Designing a minibinder for NinB

The target is recombination protein NinB from Bacteroidales, possibly a single domain of it: MKDFRITTPKDKEAVKAYLDRLPDGKRYDVVVKLHREKRTLSQNNLFHLWCSCIADETGEDKARIKILLKEMFLGYKEYGLFGHKTFSLPSTSALDTKQMSEFMNKVQVWASAEMGILLPVPEDEFFYQFEEQYKNRI

The starting binder, which is the first reference: MMSRLARRRRIRNLFKQIARAFRNAQPYGIGISSPVRILDPVARKRGLSPEIYEALRRLLREEFQ

Co-folded model of the target and the binder:
Amino acid sequence: MKDFRITTPKDKEAVKAYLDRLPDGKRYDVVVKLHREKRTLSQNNLFHLWCSCIADETGEDKARIKILLKEMFLGYKEYGLFGHKTFSLPSTSALDTKQMSEFMNKVQVWASAEMGILLPVPEDEFFYQFEEQYKNRI
Amino acid sequence: MMSRLARRRRIRNLFKQIARAFRNAQPYGIGISSPVRILDPVARKRGLSPEIYEALRRLLREEFQ
């Protein structure tokens, strides 16, 4: 698989040149995505592991835990859509790195202080075991 | 019976996690004035021995006072 990251016009020209060199008579899939910071994706993965842990420790459904945490620490947001006002919980994917860090810090504090649940981070010595325990939970 | 090395490692790991949670609480004004407010529910949930609890309490007091 050939991957490009387009940051400059020179990068864009490199992609064009590569596409021009592809053989005729073959089928290709081309995917173009807006670049997202790797750190944001890692935070989303960690948050989902944390939700699995909280659900396991409390006996609650993971989806309900996720909704609860978003209600408690993000709150409902007003959206203008097609000339209407709606109120919905934001997607964690829509948070920038700072907003996501603040949200996850509040979740970690709440889990420990209210529930006695310690939510690990990748820097913790036992993080691999935590990740293995929860990575395949729905 | 836990070995002396395993006990020290457990205390270190718990200390790091509790200290991090306490530090993370401060910017948001969550009303957590002492790391014991985090240690106590953690100790209850995990059933920490009195020896481990007192070691953590001492380390947290030294770190934040």

Every structure, ranking and statement about binding here comes from computational prediction, not measurement.

Candidate 1. The replacement V42->T, in the binder's second helix, ranks lower than the reference. Valine rests against the target's G116 and L118, whereas threonine keeps only L118. The two side chains are similar in size, but threonine trades a methyl for a hydroxyl, which probably suits this nonpolar patch less well.

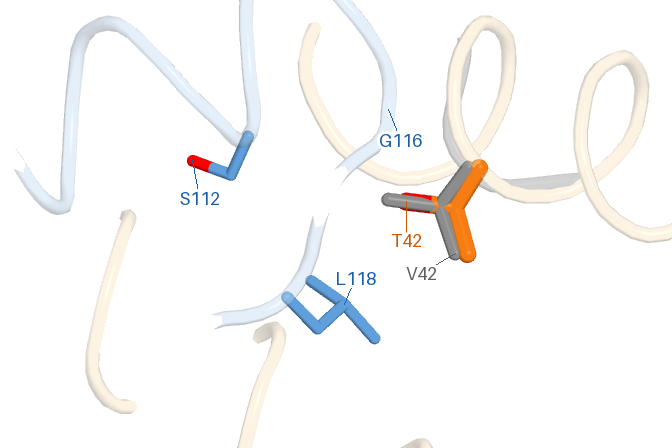
V42->T is shown with the target's S112, G116 and L118; in the close-ups, old side chains are gray, new ones orange and target residues blue. Here and below, any dashes link polar atoms that lie close in one sampled model; the text goes by what most predictions agree on, which may be fewer bonds.

Candidate 2. With R46->P, also in the second helix, the design ranks far worse. The arginine only grazes the target's L118, yet the proline variant has no reliable predicted placement. Proline lacks the backbone NH needed for helical hydrogen bonding, so a distorted helix may contribute.

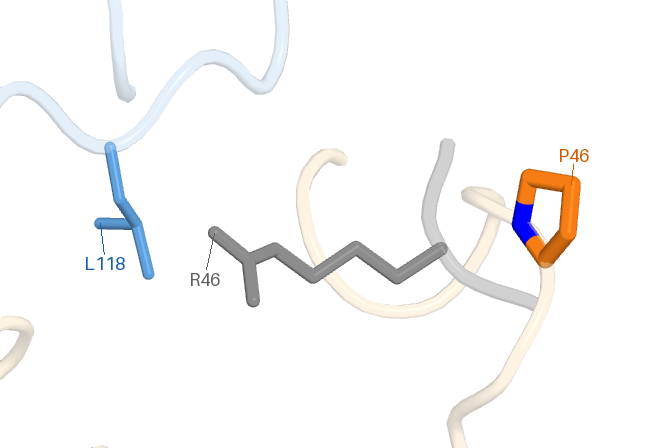
R46->P is shown beside the target's L118.

Candidate 3. The replacement V42->F is inferior by the score. Phenylalanine still touches the target's L118 but loses G116. The binder also shifts, parting its R9 from the target's E125 and its P41 from A113. Together with the threonine result, this suggests that position 42 needs a side chain that is both nonpolar and compact.

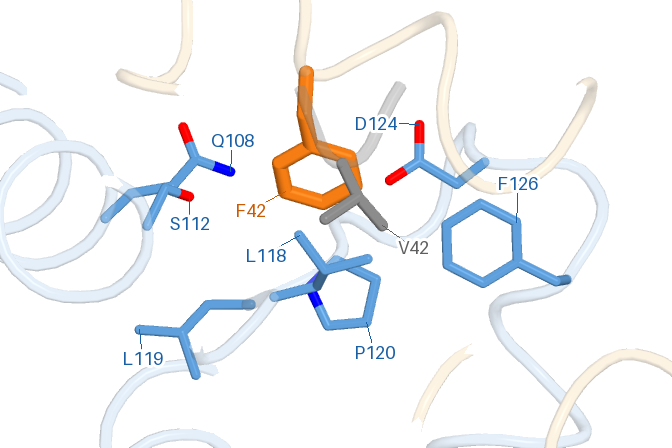
V42->F is shown with the old binder laid onto the new pose, near target residues including S112, L118 and F126.

Candidate 4. Combining A25->R in the first helix with R37->M and P41->A in the second ranks far lower. In the reference, A25 lies against the target's V109, P41 lies against A113, and R37 just brushes A113. The variant cannot be placed with confidence. A long, charged arginine could be hard to fit against V109, but the three effects cannot be separated.

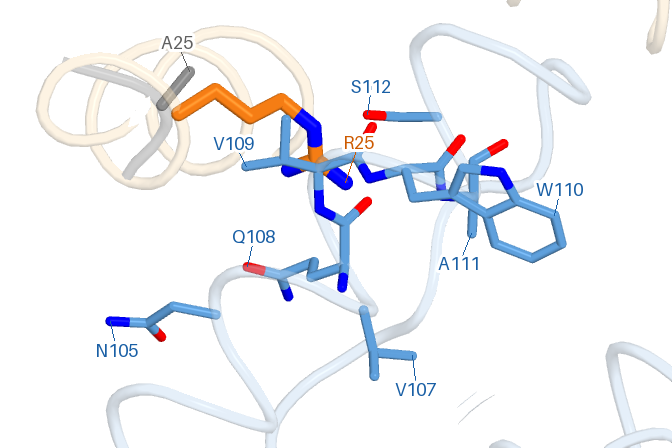
A25->R is shown with the variant laid onto the earlier pose, near target residues including N105, V109 and S112.

Candidate 5. On its own, A25->Y ranks far worse. The small alanine sits against the target's V109, and with tyrosine there the predicted binding arrangement becomes uncertain. The likely reading is that the two helices approach too closely to admit a large side chain, which would also fit the previous candidate.

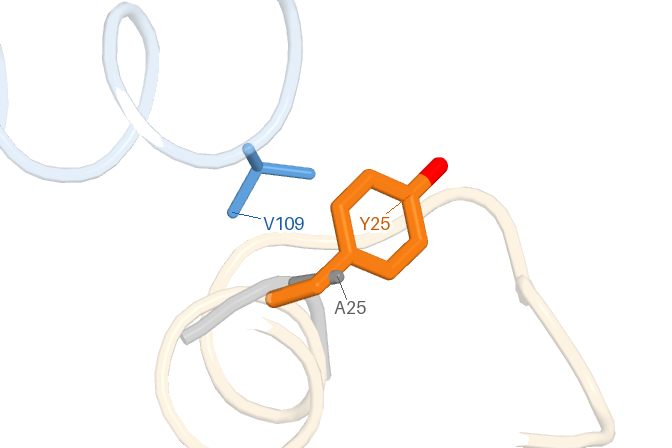
A25->Y is shown beside the target's V109.

Candidate 6. The replacement R46->H is far inferior by the score, and again no dependable complex emerges. Histidine does not share proline's backbone restriction, so helix breaking cannot account for both results. The arginine seems to matter, although its faint contact with the target's L118 does not explain why.

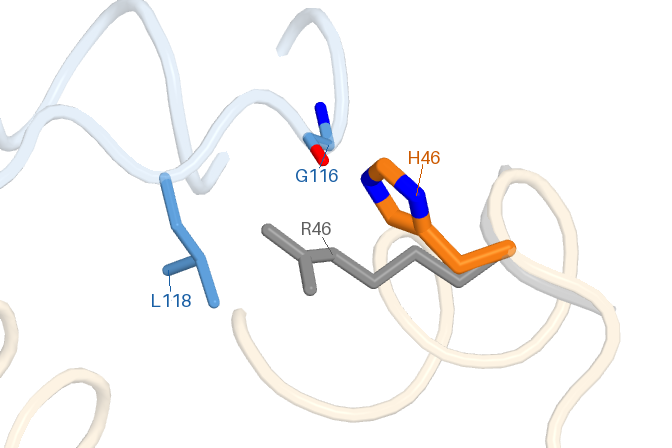
R46->H is shown with the variant laid onto the earlier pose, beside the target's G116 and L118.

Candidate 7. With N24->Y, in the first helix, the design ranks higher. Asparagine touches the target's N105 and hydrogen-bonds to Q108. Tyrosine gives up that bond and lies against both residues, while the binder's R20 picks up a hydrogen bond to Q108. The broad ring probably covers more of the target helix without leaving Q108 unpaired. This candidate becomes the reference.

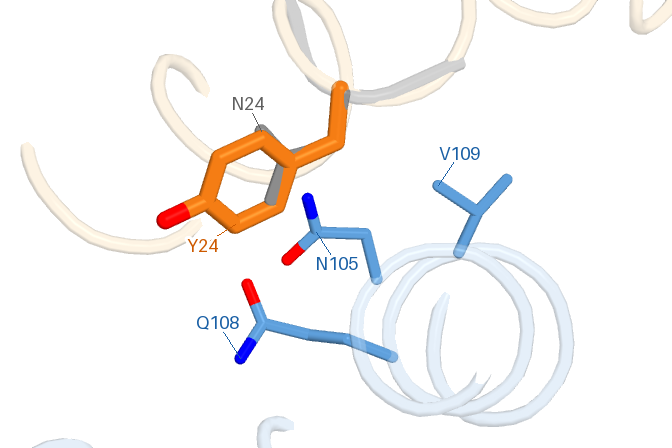
N24->Y is shown with the target's N105, Q108 and V109.

Candidate 8. The replacement P41->S ranks about level with the reference. Serine keeps proline's contact with the target's A113 and adds hydrogen bonds to the backbone of S112, A113 and G116, where a target helix ends and leaves carbonyl groups exposed. Meanwhile, the binder's K45 loses contact with I117. New hydrogen bonds need not bring a net gain, perhaps because they replace bonds to water. The reference keeps its proline.

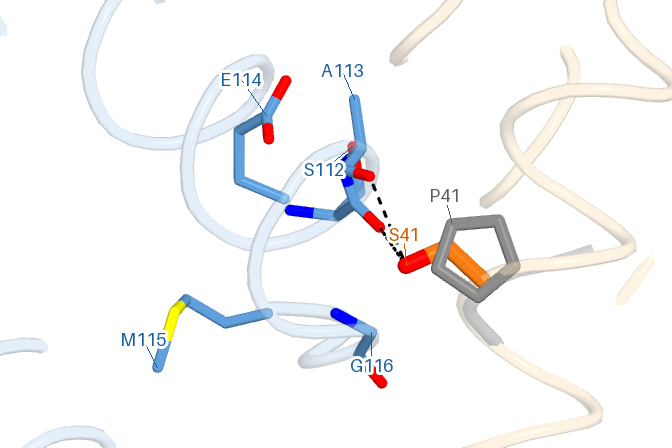
P41->S is shown with the target's S112 through G116.

Candidate 9. The replacement A21->N, in the first helix, is superior by the score. Alanine scarcely reaches the target's Q108, V109 and S112. Asparagine fits against Q108 and S112 and hydrogen-bonds to the backbone of V109, although the binder's R20 loses its bond to Q108. A modestly longer, polar side chain appears to fill a gap that offers polar partners. The new reference carries both Y24 and N21.

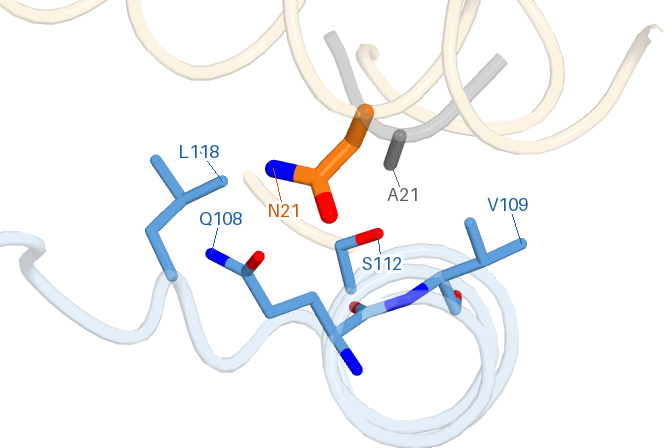
A21->N is shown with the target's Q108, V109, S112 and L118.

Candidate 10. Together, Y28->R in the first helix and P41->S and K45->R in the second rank better. Tyrosine 28 lies against the target's E102, N105 and K106 and hydrogen-bonds to N105, whereas arginine there only skims E102. S41 again bonds to the backbone of S112, A113 and G116. R45 retains lysine's salt bridge to E57 and its contacts with G116 and I117, and adds hydrogen bonds to the backbone of E57 and M115. Elsewhere, the binder's N21 now bonds to S112 and the Q108 backbone instead of the V109 backbone, and Y24 leaves Q108. Arginine's ability to donate several hydrogen bonds makes R45 a plausible contributor, but no replacement can take sole credit. All three pass into the reference.

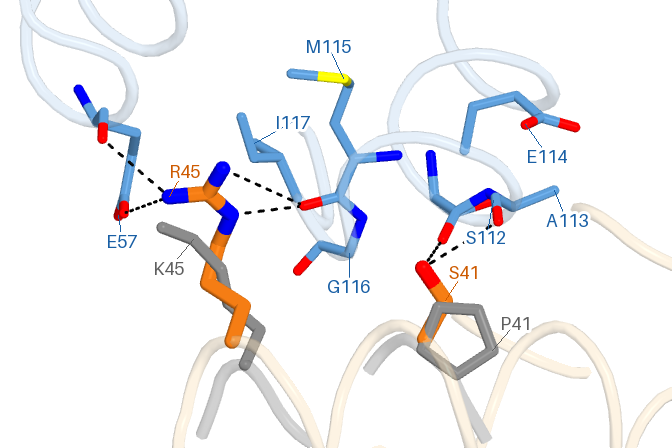
K45->R and P41->S are shown with the target's E57 and S112 through I117.

Candidate 11. With N13->Y, in the first helix, the ranking is essentially unchanged. Tyrosine keeps the contact with the target's F126 but loses asparagine's hydrogen bond to E125. The binder's Q17 gains a bond to D124 and N21 gains contacts, while R9, I18 and R20 lose their packing against E125, L118 and V121, respectively. These changes seem to offset one another, and the reference stands.

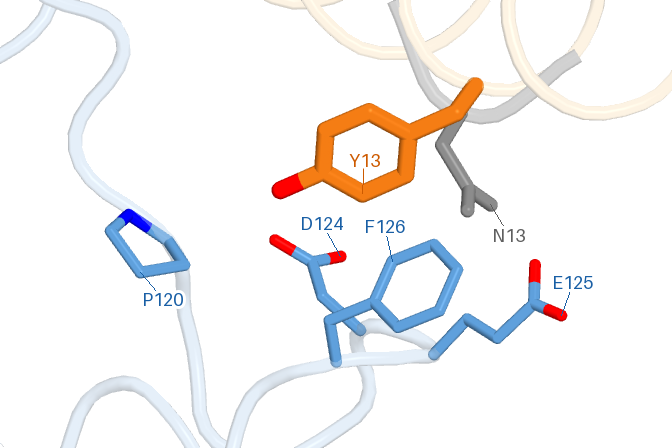
N13->Y is shown with the target's P120, D124, E125 and F126.

Candidate 12. The replacement R12->Q, in the first helix, ranks neither clearly higher nor lower. Arginine forms a salt bridge with the target's E125, while glutamine finds no lasting partner. The binder's R9 and N13 also lose their contacts with E125. This part of the interface apparently contributes little, as is common for charge pairs exposed to water. R12 stays.

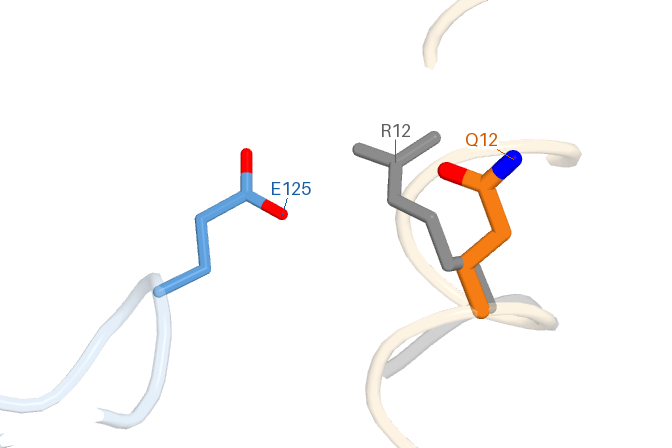
R12->Q is shown beside the target's E125.

Candidate 13. The replacement R45->E ranks far lower. Glutamate touches the target's M115 and G116, but loses the salt bridge to E57, the backbone hydrogen bonds and the contact with I117. The binder's R46 pairs with E57 instead, and N21 loses its bonds to Q108 and S112. A negative side chain probably suffers here because it repels E57 and cannot donate hydrogen bonds to backbone carbonyls. Charge seems to matter much more here than at position 12.

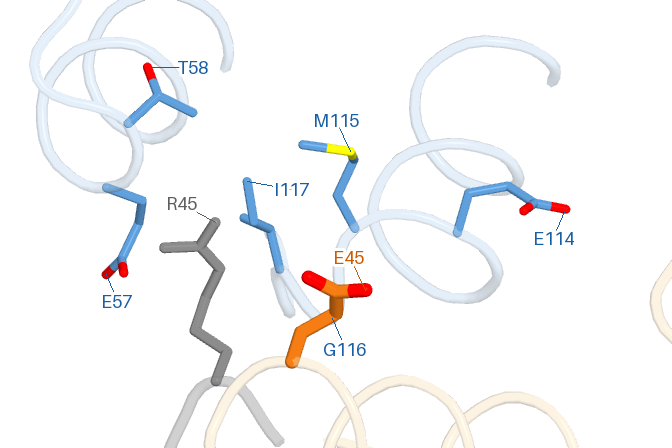
R45->E is shown with the target's E57, T58 and E114 through I117.

Candidate 14. Combining K16->L and R20->M in the first helix with S41->M in the second is far inferior by the score. In the reference, K16 hardly meets the target's E123 and D124, R20 lies against V121 and forms a salt bridge with D124, and S41 bonds to the target's backbone. The variant has no trustworthy predicted position. Nonpolar side chains cannot supply that salt bridge or serine's hydroxyl, but which replacement costs most is unresolved.

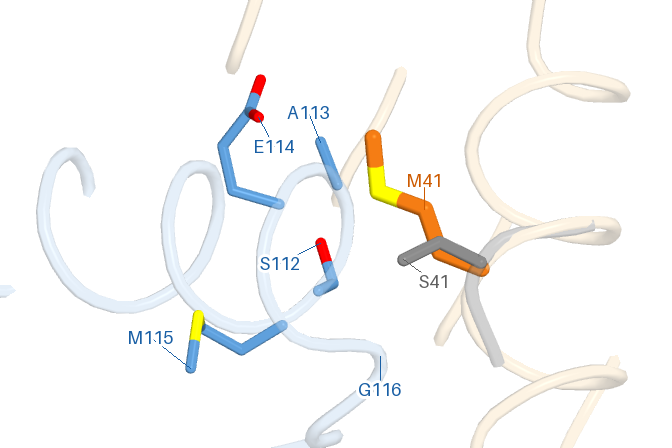
S41->M is shown with the variant laid onto the earlier pose, beside the target's S112 through G116.

Candidate 15. With I18->Y, in the first helix, the design ranks far worse. Isoleucine makes a hydrophobic contact with the target's L118, and the tyrosine variant is not docked convincingly. The larger, rigid ring may crowd L118 or disturb the binder's own packing.

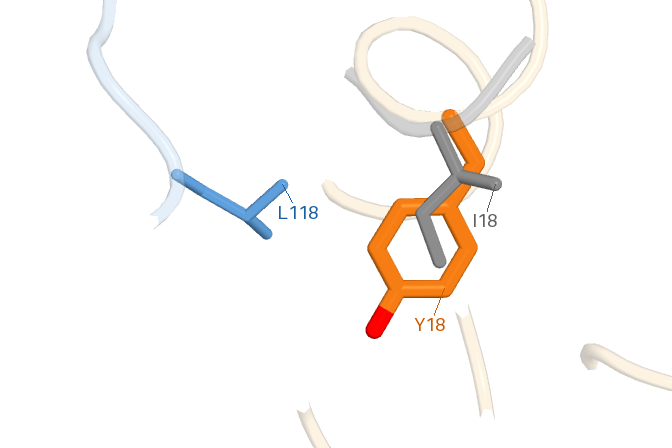
I18->Y is shown beside the target's L118.

Candidate 16. Together, R20->E in the first helix and R37->H and S41->Q in the second rank far lower. In the reference, R20 and R37 form salt bridges with the target's D124 and E114, respectively, and S41 bonds to the backbone around A113. The variant's placement is too uncertain to read contacts from. Glutamate could repel D124, histidine is mostly uncharged, and glutamine may be too long, but these remain untested individually.

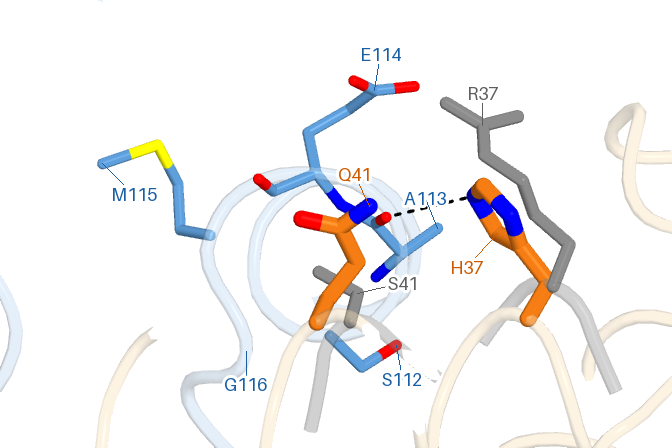
S41->Q and R37->H are shown with the target's S112 through G116.

The best design overall is candidate 10, which carries A21->N, N24->Y, Y28->R, P41->S and K45->R. It ranks far higher than the starting binder, and its interface is predicted with confidence.

Its sequence is: MMSRLARRRRIRNLFKQIARNFRYAQPRGIGISSPVRILDSVARRRGLSPEIYEALRRLLREEFQ

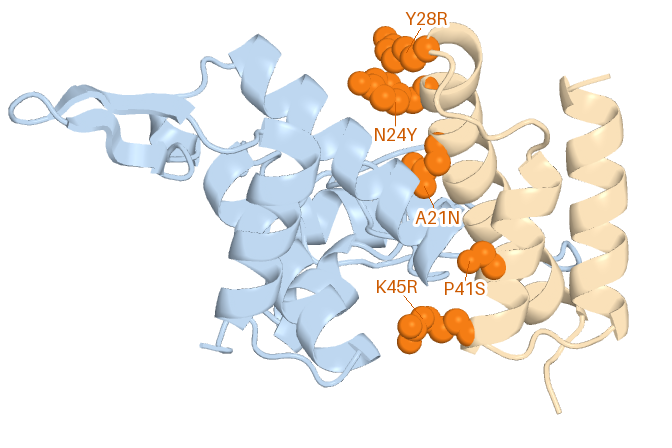
The final complex is shown with the target in pale blue, the binder in pale orange and the side chains that differ from the start as orange spheres.

The predictions favor a binder that covers the target's helix from E102 to M115 and the loop that follows. Along that helix, they favor asparagine at binder position 21, bonding to Q108 and S112, and a small alanine at 25 against V109. Tyrosine suits position 24, where in the final model it lies against E102, N105, K106 and V109 and hydrogen-bonds to E102. Around the target's L118, they favor the aliphatic side chains I18 and V42.

At the end of the target helix, the predictions favor a positive hydrogen-bond donor at binder position 45, facing E57, and accept serine or proline at 41. They also support keeping R46, for unclear reasons, and more tentatively R20 and R37 opposite the target's D124 and E114. Binder positions 12 and 13 appear more forgiving. The changes they disfavor are aromatic rings at 18, 25 or 42, threonine at 42, proline or histidine at 46, and a negative charge at 45.